# Antibody recognition of a DUF7606 domain-containing protein

The target was a DUF7606 domain-containing protein from Gammaproteobacteria.

Target sequence: MDESTVVRKAVNYNCGHGQRLKVTYGFNKQGLPTYAQAYLSGKTRFMPINLYLSDMVGTTFGDDNNFSLHTAGITSKKYRADIQVQSPSSEIIYKSCSAR

Starting Fv, with VH and VL each numbered sequentially: VH: EVQLQQSGTVLARPGTSVKMSCKASGYNFLLSRMHWVKQRPGQGLEWIGSIQVFRGRKNYKQKFKGKAKLTAVTSASTAYMEVNSLTNEDSAVYYCTRPDLSDGNAYWGQGTLVTVSA VL: DIQMTQTTSSLSASLGDRVTIGCRASQDNGNVVNWYQQKPDGAVRLLIYYDDNLSSGVPSRFSGSGSGTHFSLTISNLEQEDIGTYFCHQSSVYSRTFGSGTKLEIK

The predicted pose of the binder on its target:
């Protein structure tokens, strides 16, 4: 899979407990995801696609030792699926997030 | 070459348990997730759950919580599923599968047939 | 959970035909759909992932399409080896659902 980004898409989410989150996604020229980026815990966090934990049933950005974002399969044409975000300690910090 | 080799056919009595295996080769088993799927005779496919091998983190479909138990042994590159309190409804073929986005493919084991009869 | 409906349970077609197998989601949640083939001997393989991406090693006569709640798999120039059952599949963070399957036979 080509991991070079050629297009970016941004999504605003409404999450549980009244939280809001904006995520920017990168996609390659095949339309497959390459990264997610969001302001988390006081800093902009860059979460590259995790090709080991991503599969045909779901996409994971980041890893278990860092912030991670979990969603369904997404493409540059369909990138507004629900998401969940975990801290480096694997605590869920954004839950029940739906695109606005 | 990625291969998922599943354990053989099981004939079991109601009320007992069965533990089946899925031995993986040809990829980094430790950093991956393994999924399990049930298919009753003449019926469609039904997702059971998955295990993230490194952390041992498990996700189950609600109806299978407490019914199926997923484990993995990294030194043997083998994922396991145990199904307890067997009834006739548990008679099925059980598949392990590893979908891999980077490869643009999904690898499936050959299936394990479990038959539960008195 | 999203229900995935394949209203056609079996389909009979001739060699060389163009065949379209349909799948409908109970609601539009914006998620992608995958397609799987199960051969008569039980072997399962991925054909199409993320709506319209051809899986590795799958012949180009297979294609996927769909939008909203309607999805389809098309097989052009049907061959004997295409006998089997075809399942659509959708997943999200919260659910993973297969369609009931469409059995394809050659007459």
């Amino acid at each position: 899979m080509d991991e070079s980004t050629v297009v970016r898409k941004a999504v605003n989410y409404n999450c549980g407990h009244g939280q809001r989150l904006k995520v920017t996604y990168g996609f390659n020229k095949q339309g497959l995801p390459t990264y997610a980026q969001a302001y988390l815990s006081g800093k902009t966090r860059f979460m590259p696609i995790n090709l080991y934990l991503s599969d045909m049933v779901g996409t994971t950005f980041g890893d278990d030792n860092n912030f991670s974002l979990h969603t369904a399969g997404i493409t540059s044409k369909k990138y507004r699926a629900d998401i969940q975000v975990q801290s480096p300690s694997s605590e869920i910090i954004y839950k029940s997030c739906s695109a606005r | 070459e990625v291969q998922l080799q599943q354990s053989g056919t099981v004939l079991a009595r109601p009320g007992t348990s069965v533990k089946m295996s899925c031995k993986a080769s040809g990829y980094n088993f430790l950093l991956s997730r393994m999924h399990w799927v049930k298919q009753r005779p003449g019926q469609g496919l039904e997702w059971i759950g998955s295990i993230q091998v490194f952390r041992g983190r498990k996700n189950y479909k609600q109806k299978f919580k407490g019914k199926a138990k997923l484990t993995a042994v990294t030194s043997a590159s083998t994922a396991y599923m145990e199904v307890n309190s067997l009834t006739n409804e548990d008679s099925a073929v059980y598949y392990c599968t590893r979908p891999d986005l980077s490869d643009g493919n999904a690898y499936w084991g050959q299936g394990t047939l479990v038959t539960v009869s008195a | 959970d999203i229900q995935m409906t394949q209203t056609t349970s079996s389909l009979s077609a001739s060699l060389g035909d163009r065949v379209t197998i349909g799948c409908r989601a109970s609601q539009d949640n914006g998620n992608v759909v995958n397609w799987y083939q199960q051969k008569p001997d039980g072997a399962v393989r991925l054909l199409i992932y993320y709506d319209d991406n051809l899986s590795s090693g799958v012949p180009s006569r297979f294609s996927g399409s769909g939008s909203g709640t309607h999805f389809s798999l098309t097989i052009s120039n049907l061959e004997q080896e295409d006998i089997g059952t075809y399942f659509c599949h959708q997943s999200s963070v919260y659910s993973r659902t297969f369609g009931s399957g469409t059995k394809l036979e050659i007459k």

All structures and outcomes here were computed, and none was confirmed by experiment.

## The third loops of VH and VL

The predicted outcome of VH P99A was a large loss of binding. In CDR-H3, the proline had rested against target D55 and M56. The variant yielded no reliable pose, so its contacts could not be compared, and the starting design remained the running best.

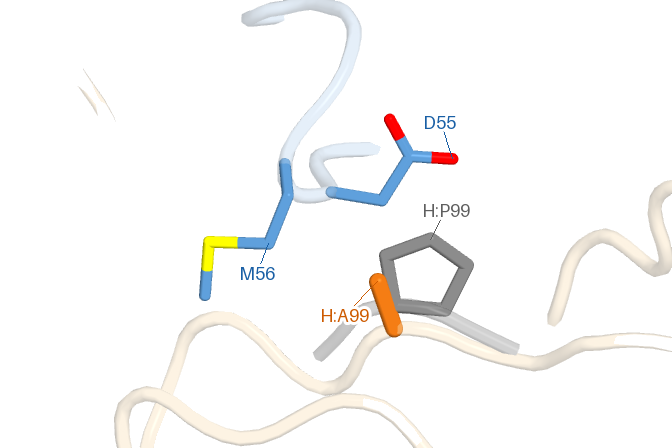
VH P99A beside target D55 and M56, with the old side chain gray, the new one orange and target residues blue. In every panel, a dashed line is a polar contact in that particular model; a bond that most other predictions lack is treated as absent in the text.

The VL V93I variant was predicted to bind better and became the running best. Valine in CDR-L3 had touched target T71, and isoleucine also reached I83, probably because its extra carbon bridged these strand residues. VL R96 meanwhile settled against target V57.

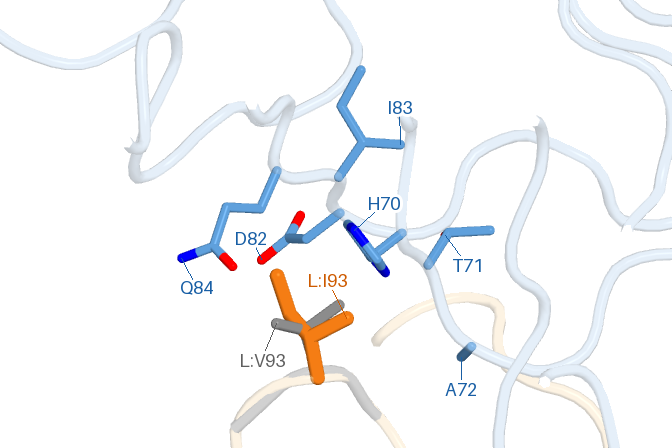
VL V93I with target H70, T71, A72, D82, I83 and Q84.

Once VH S102L, VH G104L and VL G30N were introduced together, the modelled interaction weakened, and the set was dropped. VH L102 still touched target L51 but lacked the serine's backbone hydrogen bond to M1. VH L104 only grazed target L32 and M56, while VL N30 met R80. Hydrogen bonds from VL Y50 and N53 to target D55 and Q30, respectively, disappeared. No single substitution could be blamed.

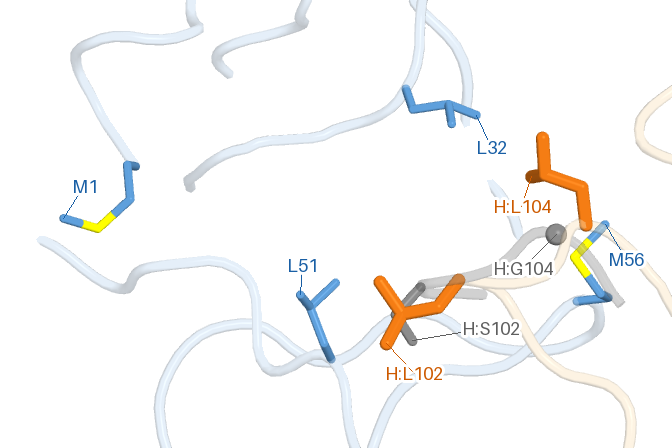
VH S102L and G104L with target M1, L32, L51 and M56.

## VH and the target loop around Y52

The VH S32G variant gained predicted affinity and became the running best. Serine in CDR-H1 had only brushed target Y52, whereas glycine formed a backbone-to-backbone hydrogen bond with it, and VH L30 also came against Y52. Removing the side chain apparently let the main chains approach, although VH S102 lost contacts with target M1 and L51.

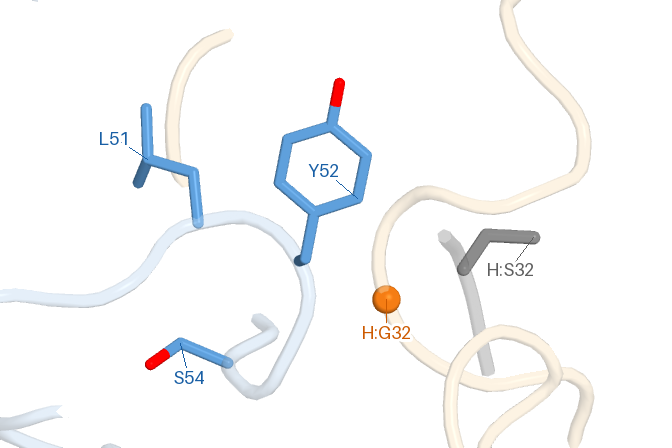
VH S32G with target L51, Y52 and S54.

Swapping in VH R33L, F54Y and S102L left the Fv a stronger predicted binder, and all three were carried forward. VH R33 had formed a salt bridge with target D55 and hydrogen bonds to the L53 and G58 backbone. Leucine instead lay along target L53, S54 and D55. VH Y54 kept the phenylalanine's contact with target Y52 but not L53, VH L102 covered M1 and L51, and VH G32 added a backbone hydrogen bond to L51. Close nonpolar packing may have outweighed the lost salt bridge, but no substitution was isolated, and S102L had also belonged to a losing set.

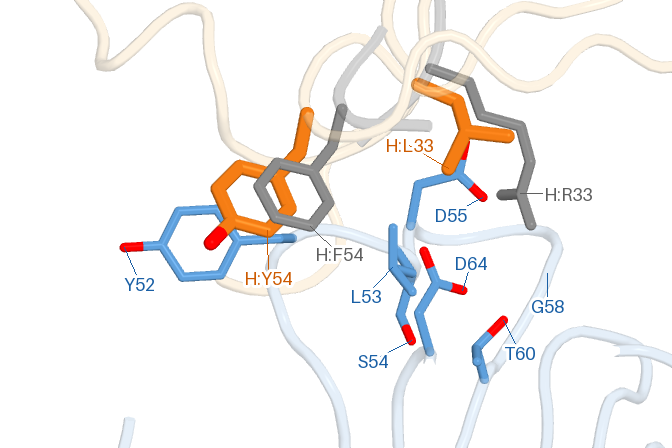
VH R33L and F54Y with target Y52, L53, S54, D55, G58, T60 and D64.

## CDR-L1 and target K78

The computed outcome of VL N31A was no real change in binding, and the running best stood. Both asparagine and alanine hydrogen-bonded to target K78 through their own backbone, which probably made the side chain dispensable.

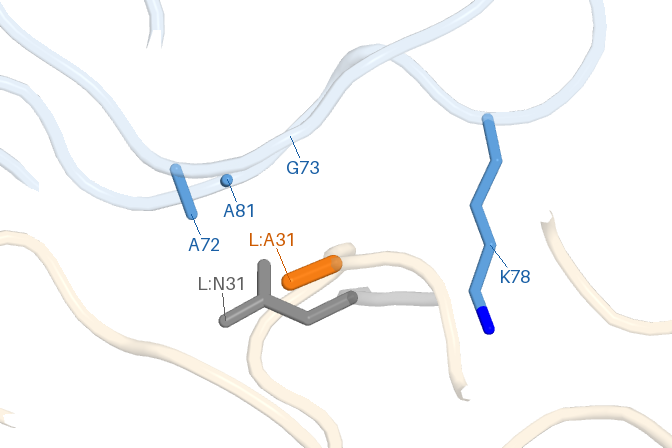
VL N31A with target A72, G73, K78 and A81.

The VL V32F variant was predicted to bind far worse and was discarded. Valine had leaned on target K78, and phenylalanine spread over G73, I74 and T75 as well. However, VL D51 lost its packing against K78, and VL R96 left target V57. The ring may have been too bulky to fit without displacing its neighbors.

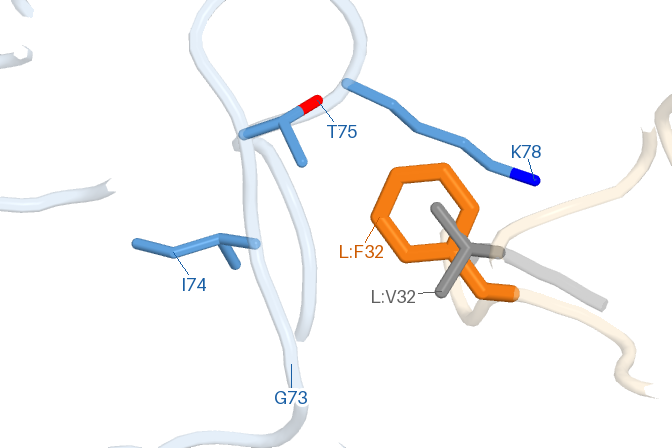
VL V32F with target G73, I74, T75 and K78.

## Around target M56 and V57

When VH P99A was introduced again, now into the running best, the predicted interaction weakened, and proline was retained. Alanine preserved the backbone hydrogen bond and packing with target M56 but no longer reached V57. Proline probably contributed both nonpolar surface and a ring that constrained CDR-H3.

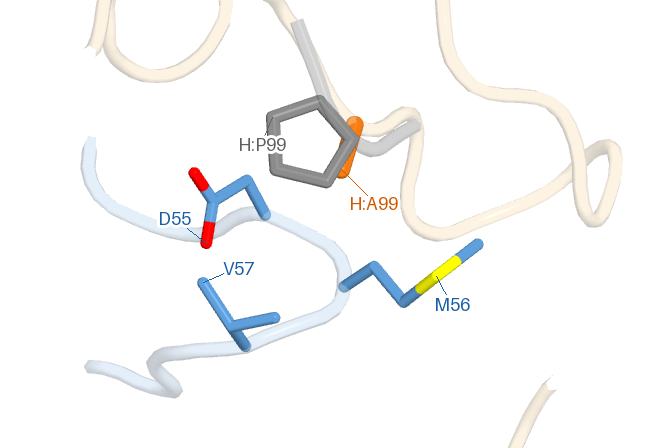
VH P99A with target D55, M56 and V57.

The VL R96Y variant kept about the same predicted affinity and was not adopted. Tyrosine lay against target V57 as arginine had, suggesting that this CDR-L3 position supplied surface more than charge.

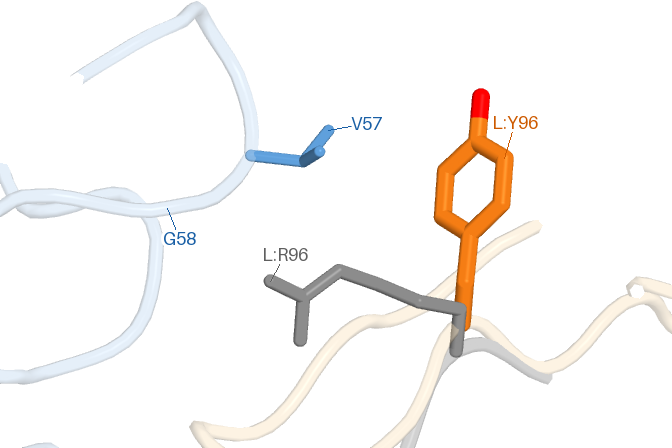
VL R96Y with target V57 and G58.

Swapping in VH P99V, VH G104R and VL S91L left a much weaker predicted binder, which was set aside. VH V99 preserved proline's contacts with target M56 and V57, and VH R104 reached L32. VL L91 traded serine's hydrogen bond to the V57 backbone for packing, while VL I93 withdrew from target H70 and Q84. Crowding or the loss of proline's rigidity could have contributed, but the effects were inseparable.

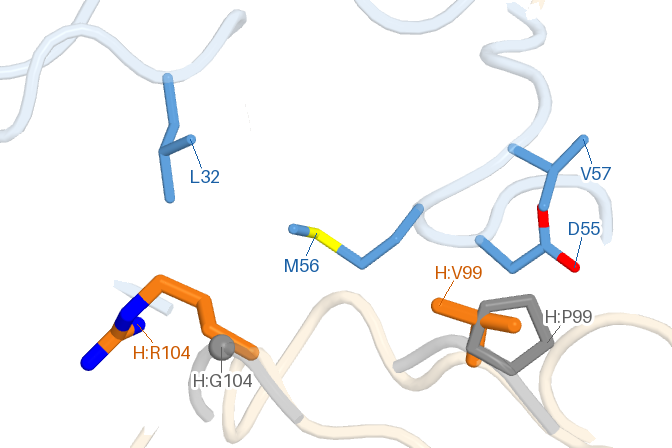
VH P99V and G104R with target L32, D55, M56 and V57.

## CDR-H1 and the target backbone

The predicted outcome of VH G32T was a large loss of binding, so glycine stayed. Its backbone hydrogen bonds to target L51 and Y52 vanished, and threonine scarcely reached Y52. VH L30, L31 and L33 also lost contacts along that loop. Like the original serine, threonine seemed to hold the main chains apart.

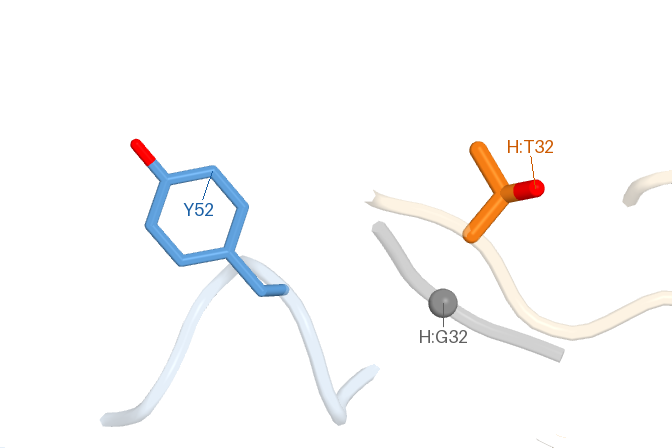
VH G32T near target Y52, with the old binder laid onto the new pose.

## VL near target R80 to D82

The VL S92Y variant was predicted to bind far worse and was rejected. Serine in CDR-L3 had only skimmed target A72, whereas tyrosine lay against D82 and hydrogen-bonded to it. VL R96 lost target V57, but VL S91 gained packing there, so the contacts did not explain so large a decline.

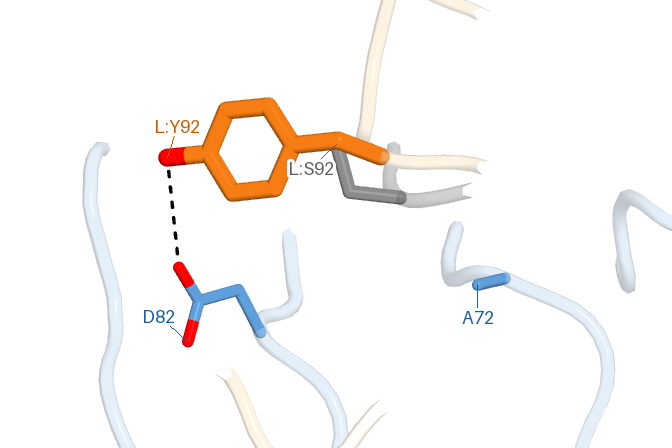
VL S92Y with target A72 and D82.

Once VL N29D was introduced, the modelled interaction persisted essentially unaltered, and the running best stood. Both residues sat at the fringe of target R80 and A81, and the new negative charge formed no salt bridge with the arginine.

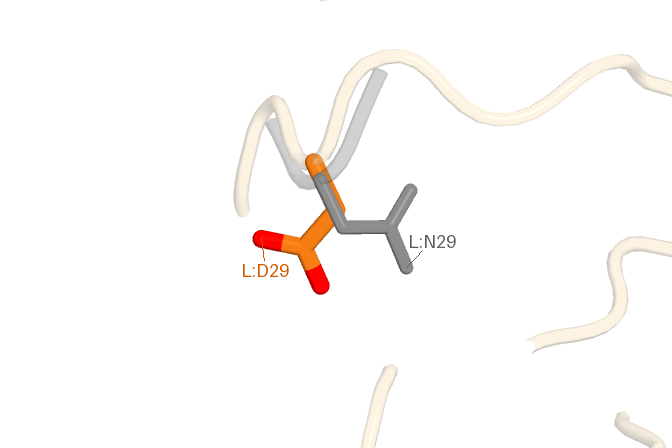
VL N29D, with no target residue close enough to be drawn.

## The VH loops and the VL periphery

The variant combining VH G32S, VH L101T and VL Y94Q lost much of its predicted affinity and was not kept. VH T101 touched target M56 as well as leucine's partner D55, and VL Q94, like the tyrosine, made only glancing contact near D82. VH S32 lost the backbone hydrogen bonds to target L51 and Y52, and neighboring leucines lost packing. The resemblance to G32T made serine a likely contributor, though the other substitutions could not be cleared.

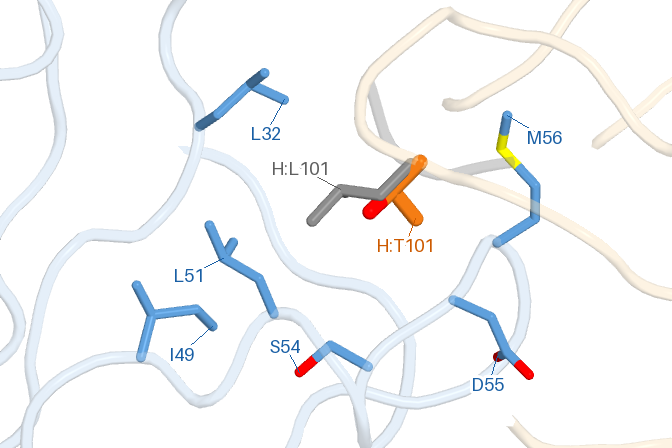
VH L101T with target L32, I49, L51, S54, D55 and M56.

Swapping in VH Q52M, VH R57Y and VL N29Q left a far weaker predicted binder, and the running best was unchanged. In CDR-H2, M52 added target Y52 to glutamine's contact with L53, and Y57 hydrogen-bonded to target D64, which arginine had only grazed. VL Q29 stayed peripheral. However, VH G32 lost its backbone hydrogen bond to target Y52, and VH R55 lost its salt bridge with D63 and packing on D64. The new contacts may have displaced more valuable ones.

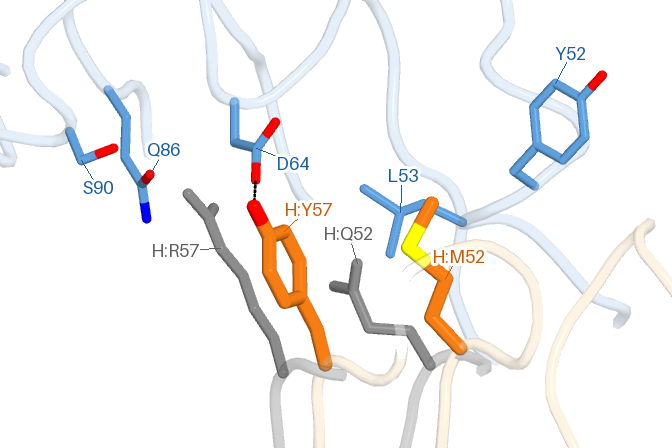
VH Q52M and R57Y with target Y52, L53, D64, Q86 and S90.

## What the target asked of a binder

The best design carried VH S32G, R33L, F54Y and S102L together with VL V93I. It had a confidently modelled interface and was predicted to bind far better than the start.

Final Fv: VH: EVQLQQSGTVLARPGTSVKMSCKASGYNFLLGLMHWVKQRPGQGLEWIGSIQVYRGRKNYKQKFKGKAKLTAVTSASTAYMEVNSLTNEDSAVYYCTRPDLLDGNAYWGQGTLVTVSA VL: DIQMTQTTSSLSASLGDRVTIGCRASQDNGNVVNWYQQKPDGAVRLLIYYDDNLSSGVPSRFSGSGSGTHFSLTISNLEQEDIGTYFCHQSSIYSRTFGSGTKLEIK

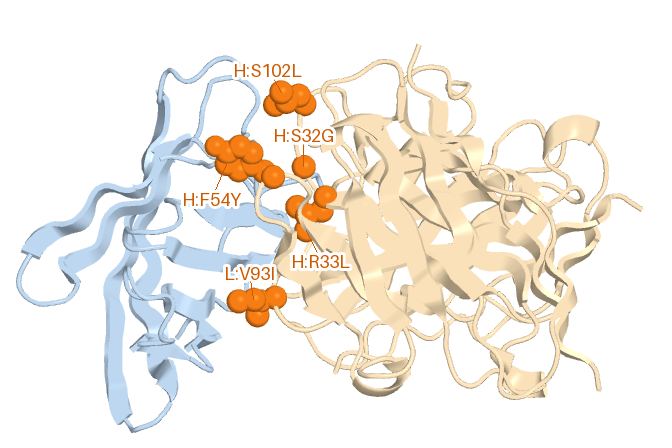
The final complex, with the target pale blue, the binder pale orange and side chains that differ from the start as orange spheres.

The predictions favored a close fit along the target loop from L51 to V57. They preferred glycine at VH 32 for backbone pairing with L51 and Y52, proline at VH 99 against M56 and V57, and isoleucine at VL 93 against the strand bearing I83. VH L33, Y54 and L102 were favored as a group. The best model also held salt bridges from VH R55 to target D63 and D64 and from VL D51 to K78, along with hydrogen bonds from VH H35 to target D55 and VL S91 to V57, though none was tested alone.

VL 29, 31 and 96 tolerated the single replacements tried. The predictions argued against a side chain at VH 32, replacing VH P99, and bulky aromatics at VL 32 or 92, even when those rings added contacts.